Designing a minibinder against the PRC barrel domain of RimM

Our target is the PRC barrel domain of RimM, a ribosome maturation factor, from Gluconacetobacter diazotrophicus. The site we are looking at is built from several short stretches of strand, the loops beside them, and a loop region near the end of the chain.

The target sequence is: QDEFYFTDLIGMDVRAQGTDAPLGRVLVVHDYGAGVSLELGGQGHAPLILPFTRACFPVVDVAAGRIEAVLPDEIEVQGDLSD

We begin from this 94-residue minibinder: SNLSPKEKKIVRRRARQHVIVLKEQIKEIGKDKEKLFKLVKGFAKQYKTEEELNIFKEQIKKVIGDEEAAEELINLVDYARLLILFEEEQKANQ

The two are predicted to dock like this:
């Protein structure tokens, strides 16, 4: 419920809603003037870019340090290179 | 070309994600042509070479099922690229 600055999100851990699977940390907040997207990255993970919409990020709680995301159907989280 | 096969694969994966994100963001902005162009330009800026940008345009064709909609987006990408290059030259020449 509290307001936050987009820059407050940088470095925060993002997890998939429901599964609690890690999706990465917020590396960059992209503001293209008509929409915001978050670029997520992590060691051993290919970067993800997700639209910052209520559908995709239903939980953003800066005080609790919690971001939960729901991936669009067409985006699949691949693990990094399989061993 | 400038990209190895492995580099092309990496760019293609990212480009596919960009198009999927773009598709979702278009739902939010609706019919506003100015916002659509700003959005497309923002994504186009991520591609530094013509080869990389061509990969992005190919992903638009593959992901955007409506052929007419895909062509409209590709035309906007082309226009955005020209503007980006013009703006970059203006900054360099100050």
């Amino acid at each position: 419920q509290d307001e936050f600055y987009f820059t407050d999100l940088i470095g925060m851990d993002v997890r998939a809603q429901g599964t609690d699977a890690p999706l990465g940390r917020v590396l960059v907040v992209h503001d293209y003037g008509a929409g915001v997207s978050l670029e997520l990255g992590g060691q051993g993970h290919a970067p993800l870019i997700l639209p910052f919409t209520r559908a995709c990020f239903p939980v953003v709680d800066v005080a609790a340090g919690r971001i939960e995301a729901v991936l669009p159907d067409e985006i699949e989280v691949q693990g990094d290179l399989s061993d | 070309s400038n990209l190895s096969p492995k580099e092309k694969k990496i760019v293609r994966r990212r480009a596919r994600q960009h198009v999927i994100v773009l598709k979702e963001q278009i739902k939010e902005i609706g019919k506003d042509k100015e916002k659509l162009f700003k959005l497309v330009k923002g994504f186009a800026k991520q591609y530094k070479t013509e080869e990389e940008l061509n990969i992005f345009k190919e992903q638009i064709k593959k992901v955007i099922g409506d052929e007419e909609a895909a062509e409209e987006l590709i035309n906007l990408v082309d226009y955005a690229r020209l503007l980006i290059l013009f703006e970059e030259e203006q900054k360099a020449n100050q």

The binder lays its first helix across the target, from Ala46 over Ile49 and Pro51 to Thr53, with Glu74 and Ile75 alongside. Its second helix faces the target's Tyr32 and Ala34. Nothing here is measured: the structures are computed, and the effect of each substitution is inferred from how a prediction rates the interface. Every step changes the binder and is compared with the current lead, the best design up to that point.

We start with R13K, and predicted affinity stays about level. The binder's Arg13 rests against the target's Ala46 and hydrogen bonds to the backbone of Pro47. Lysine gives up both and only grazes the target's Gln78 and Asp83, while the binder's Arg14 picks up contact with Ile49. That may compensate, or the original contacts may be worth little. The starting design remains the current lead.

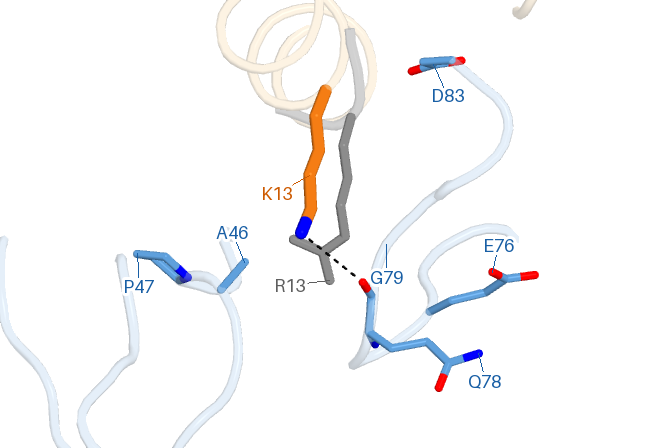
R13K near the target's Ala46, Pro47, Gln78 and Asp83, with the old side chain in gray, the new one in orange and target residues in blue. Here and below, any dashes link polar atoms that lie close in one sampled model; the discussion ignores those that don't recur across predictions.

Next is G42K, which brings a predicted loss. Gly42, in the binder's second helix, just brushes the target's Tyr32. With lysine there, the binder can no longer be placed reliably, so we cannot describe new contacts. One plausible reading is that a long, charged side chain crowds the space beside the tyrosine ring.

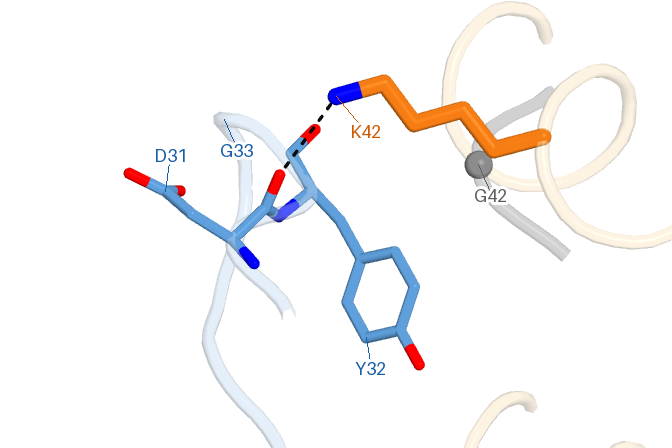
G42K beside the target's Asp31, Tyr32 and Gly33.

With E24F, the modelled interaction is essentially unchanged. The binder's Glu24 lies against the target's Pro51 and Pro72, close to the like charge of Glu74. Phenylalanine removes that charge, keeps both prolines and reaches Thr53. However, the binder's Arg13 loses its hydrogen bond to Pro47, and its Lys23 loses a salt bridge to Glu74. The gains and losses may cancel, and glutamate stays.

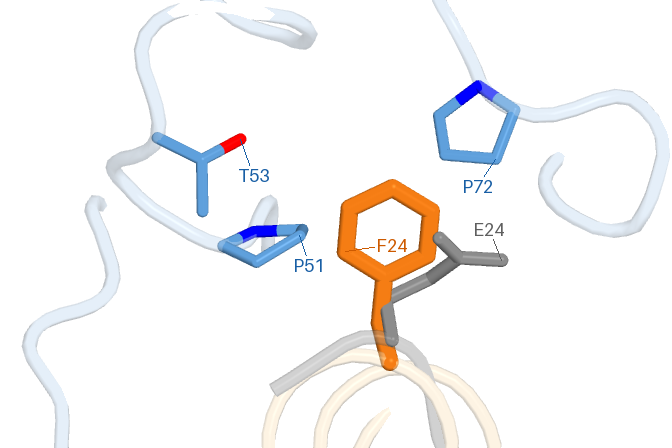
E24F with the target's Pro51, Thr53 and Pro72.

K23L also leaves predicted affinity about where it was. Leucine cannot make the salt bridge that the binder's Lys23 forms with the target's Glu74, so that ion pair may contribute little, as is common for exposed ones. The variant's pose is uncertain, though, which makes this a tentative reading. We keep lysine.

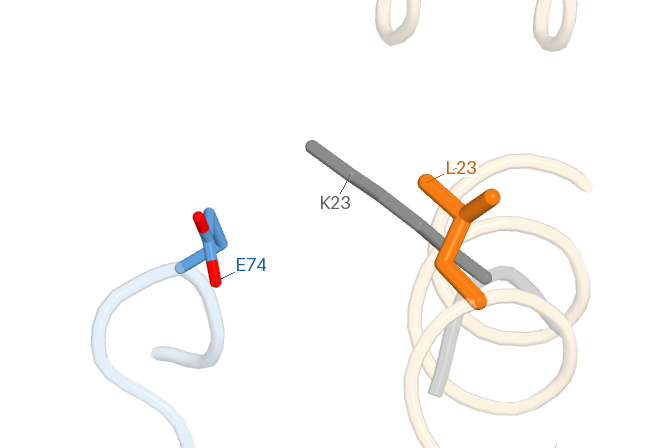
K23L next to the target's Glu74.

Now we combine R13M/Q17Y/K23M, and predicted affinity falls. Along with the polar contacts of Arg13 and Lys23, this removes the binder's Gln17, which sits against the target's Leu48 and hydrogen bonds to the backbone of Pro47 and Ile49. No dependable pose emerges. Since other substitutions at 13 and 23 cost little, suspicion falls on the tyrosine, which cannot reproduce the bonding of a small amide, but this step does not isolate it.

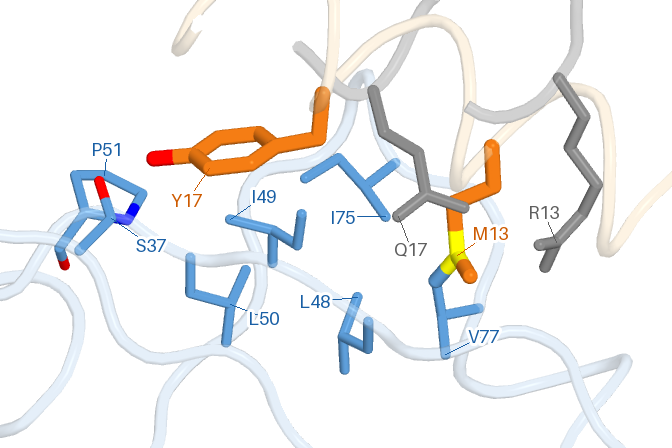
Q17Y and R13M, with target residues including Leu48, Ile49, Leu50, Pro51 and Val77.

For I20S, the prediction shows no real change. The binder's Ile20 nestles against the target's Glu74 and Ile75, and we might expect a small, polar serine to sacrifice that packing. The variant's placement is too uncertain to tell us why there is no penalty. Isoleucine stays.

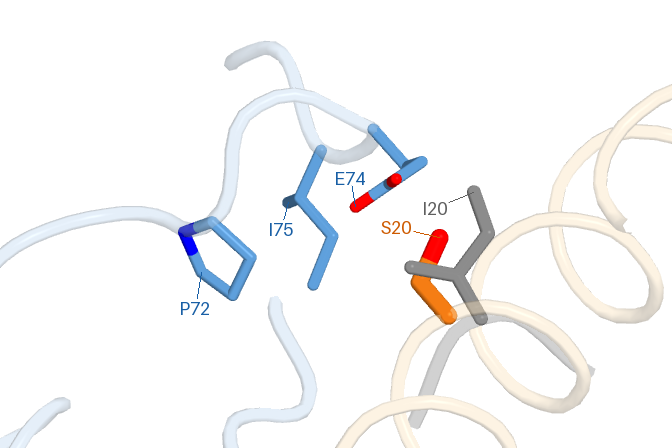
I20S near the target's Pro72, Glu74 and Ile75.

The modelled interaction gets weaker with I20N/Q25E/G42K. The binder's Gln25 touches the target's Pro51 and hydrogen bonds to the backbone of Val36. Glutamate puts a charge there, and asparagine replaces the nonpolar side chain facing Ile75. Again the pose is unreliable. G42K is already unfavorable alone, so we cannot say whether the other two add to the loss.

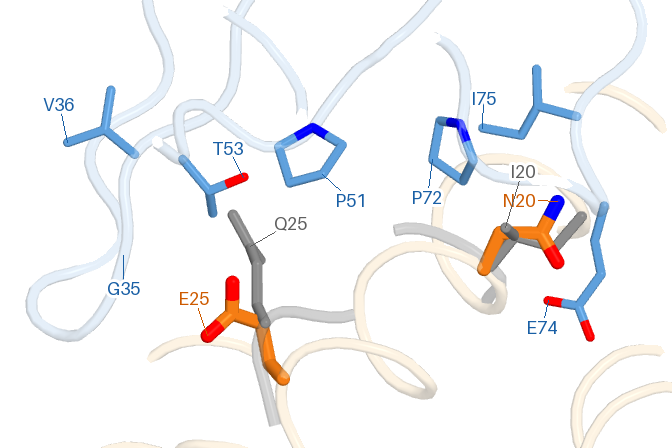
Q25E and I20N, with the variant laid onto the earlier design's pose, near the target's Val36, Pro51, Glu74 and Ile75.

Then comes Q46H, and predicted affinity rises. Gln46, in the binder's second helix, makes only glancing contact with the target's Tyr32. Histidine packs against both His30 and Tyr32 and hydrogen bonds to the tyrosine. A flat ring with polar nitrogens can do both jobs, which probably explains why it suits this aromatic patch. Elsewhere, the binder's Arg14 gains contact with Ile49, and its Arg13 loses the bond to Pro47. This becomes the current lead.

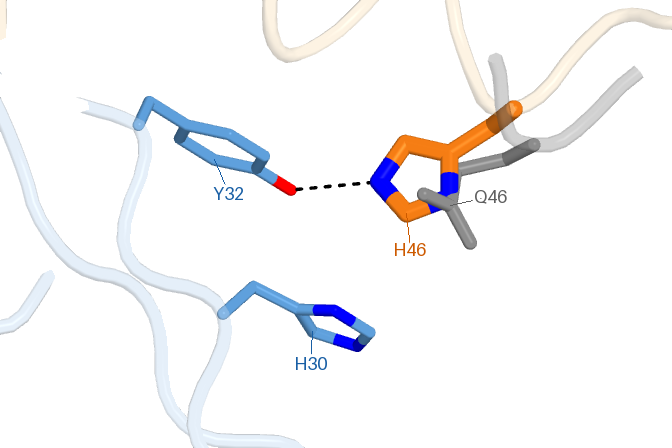
Q46H with the target's His30 and Tyr32.

From there, E24D/I29A/H46L produces a large predicted loss. Aspartate shortens the binder side chain lying on the target's Pro51 and Pro72, alanine trims one that lightly touches Ala34, and leucine removes the ring and hydrogen bond we just gained at Tyr32. The complex has no trustworthy pose. Losing histidine may be part of the cause, but the three substitutions cannot be separated.

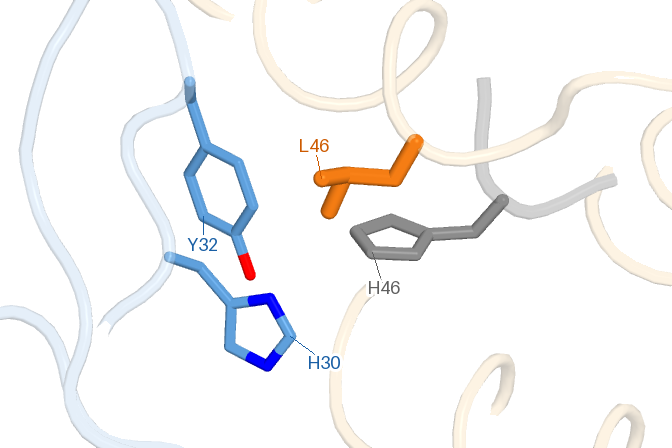
H46L with the target's His30 and Tyr32.

With E28R, predicted affinity drops. The binder's Glu28 lies against the target's Thr53, whereas arginine hydrogen bonds to the backbone of Ala34. The binder's Ile29 also settles onto Ala34, but its Val21 loses Leu50 and Pro51, and its Arg14 loses Ile49. The new bond seems to come at the expense of nonpolar packing in the middle of the site.

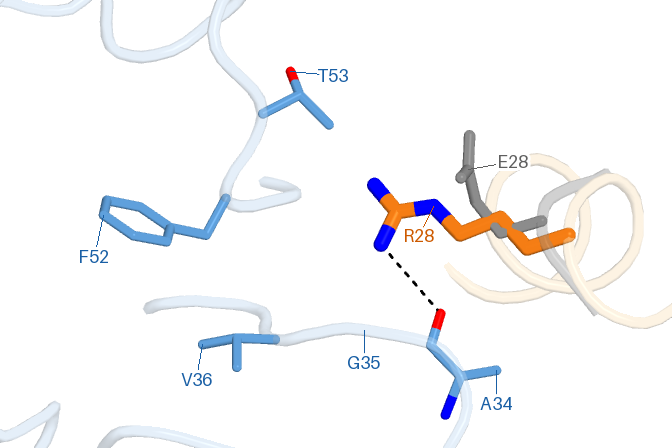
E28R, with the old binder laid onto the new pose, near the target's Ala34, Gly35 and Thr53.

K35R weakens the modelled interaction. Both lysine and arginine at this position in the binder's second helix rest on the target's Ala34, and both are positively charged. The contacts do not explain the difference, and we keep lysine.

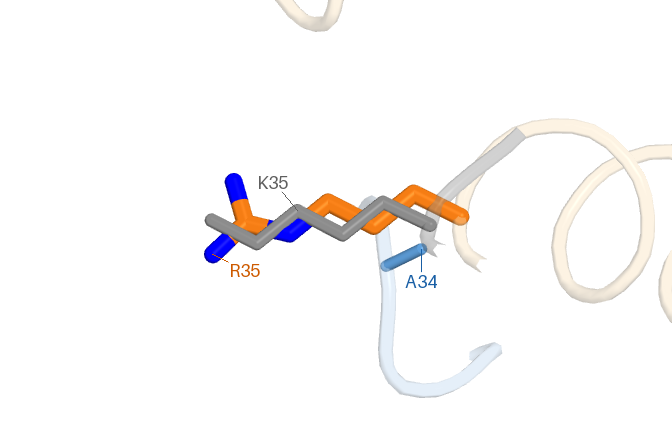
K35R beside the target's Ala34.

We try I20F next, and the result is a predicted loss. Phenylalanine keeps isoleucine's contacts with the target's Glu74 and Ile75 and adds Pro51 and Pro72. The binder's Ile29 gains Ala34 too. But its Arg13 loses Leu81, its Arg14 loses Ile49, and its Lys23 loses the salt bridge to Glu74. Given that serine is roughly neutral here, the trouble may be bulk, with the ring shifting how the helix sits.

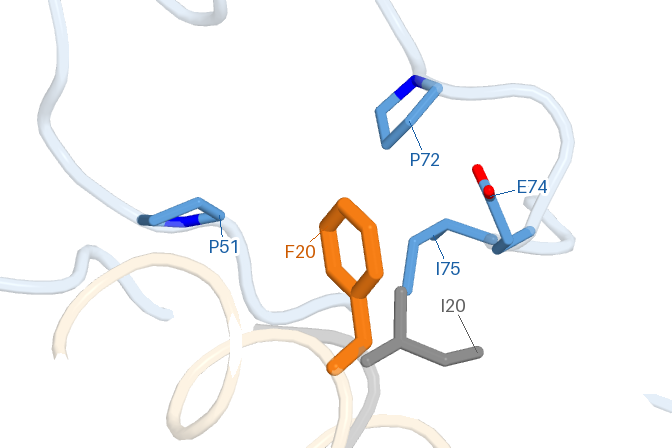
I20F with the target's Pro51, Pro72, Glu74 and Ile75.

H18E/V19A/F43I makes the modelled interaction stronger. The binder's Glu18 keeps histidine's contact with the target's Ile49 and adds a hydrogen bond to Tyr32, whose hydroxyl is a natural partner for a carboxylate. Ile43 packs against Tyr32 as phenylalanine did, and position 19 has no consistent target contact before or after.

The surroundings adjust as well. The binder's Arg13 regains its bond to Pro47, its Ile20 reaches Pro72, and its Val21 trades Ile49 for Ser37, while its Glu24 leaves Pro72 and its Leu39 leaves Ala34. We cannot credit any single substitution, and all three go forward in the current lead.

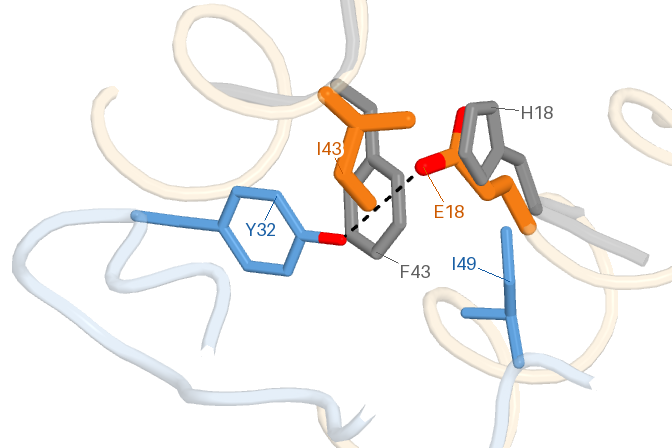
H18E and F43I with the target's Tyr32 and Ile49.

For R12I/R16L/V21S, predicted affinity falls. Position 12 of the binder stays clear of the target either way. Leu16 loses the hydrogen bond that arginine makes to the backbone of the target's Glu74. Valine at 21 packs against Ser37, Leu50 and Pro51, while serine hydrogen bonds to Ser37, keeps Pro51 and loses Leu50. The binder's Gln25 gains a bond to Ser37 and contact with Pro51. These additions apparently do not repay what is lost, although we cannot divide the cost among the substitutions.

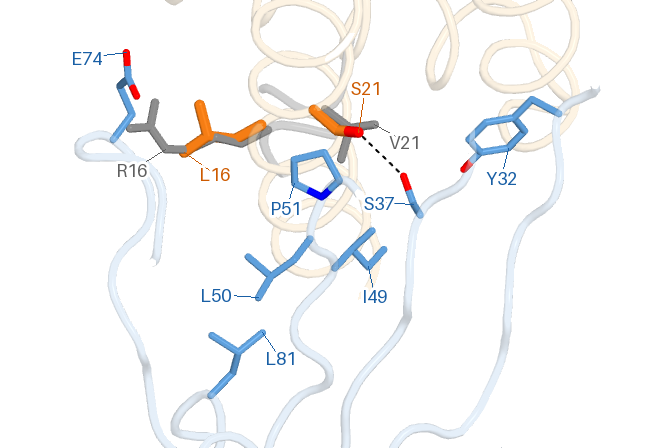
V21S and R16L, with target residues including Ser37, Leu50, Pro51 and Glu74.

Q25L gives a predicted gain. The binder gives up glutamine's hydrogen bond to the backbone of the target's Val36, and leucine instead fits against Tyr32, Gly35 and Pro51. The binder's Val21 also recovers its contact with Ile49. A tyrosine ring and a proline offer largely nonpolar surfaces, so covering them is probably worth more than the lost bond. We carry this forward as the current lead.

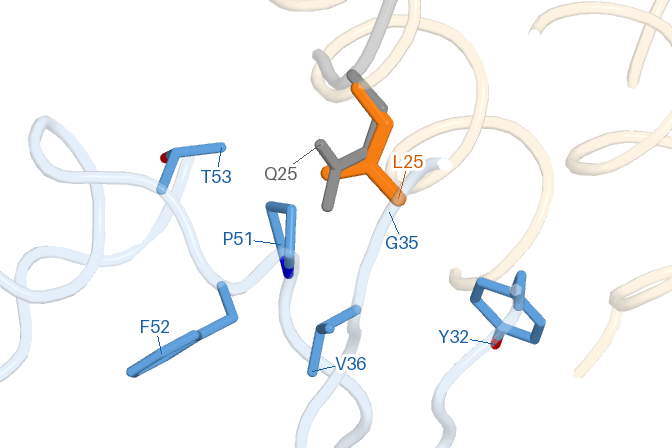
Q25L among the target's Tyr32, Gly35, Val36 and Pro51.

With E24V, predicted affinity holds steady. Valine touches the target's Pro51 just as glutamate does, and the binder's Ile20 loses contact with Pro72. As with phenylalanine earlier, making this position nonpolar brings no clear benefit, so glutamate stays.

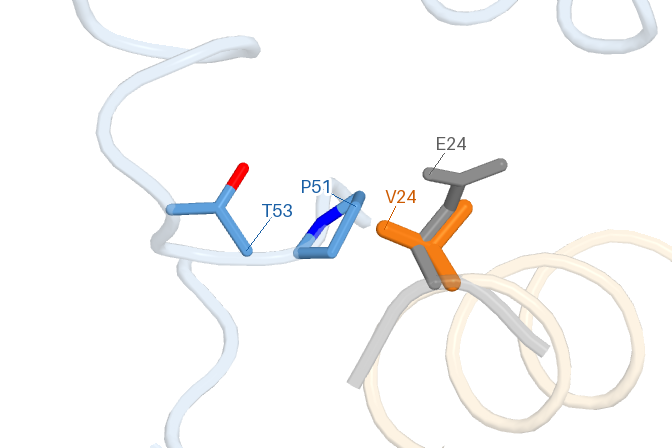
E24V near the target's Pro51 and Thr53.

The best design overall therefore carries H18E/V19A/Q25L/F43I/Q46H. Its interface is predicted with confidence, and its modelled interaction is far stronger than that of the starting design.

Its sequence is: SNLSPKEKKIVRRRARQEAIVLKELIKEIGKDKEKLFKLVKGIAKHYKTEEELNIFKEQIKKVIGDEEAAEELINLVDYARLLILFEEEQKANQ

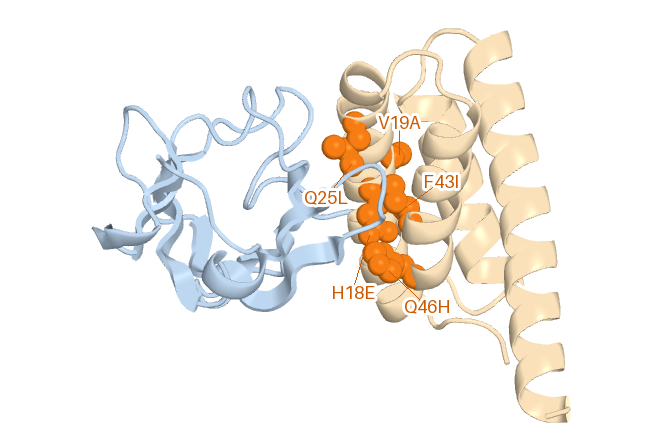
The whole final complex, with the target in pale blue, the binder in pale orange and the side chains that differ from the start as orange spheres.

So what does this target want from a binder? The predictions favor a first helix with medium-sized nonpolar side chains at its center: Val21 over the target's Ile49, Leu50 and Pro51, and Leu25 between Tyr32 and Pro51, with Ile20 against Pro72 and Ile75. Around them, the binder's Arg13, Arg16 and Gln17 hydrogen bond to the target's backbone, its Arg14 pairs with Glu39, and its Glu28 rests on Thr53. Positions 13, 23 and 24 appear to have some latitude.

The predictions also favor surrounding the target's Tyr32, with the binder's Leu39 and Ile43 packed against it, histidine at 46 and, as part of a combination, glutamate at 18. The hydrogen bonds those last two make on arrival are not evident in the final model, so those bonds deserve less trust than the substitutions themselves.

What the predictions disfavor is lysine in place of the binder's Gly42, phenylalanine at 20, and arginine at 28 or 35. Combinations that remove Gln17, Val21 or His46 also fare worse. Throughout, an added contact is best judged by what happens to the rest of the interface.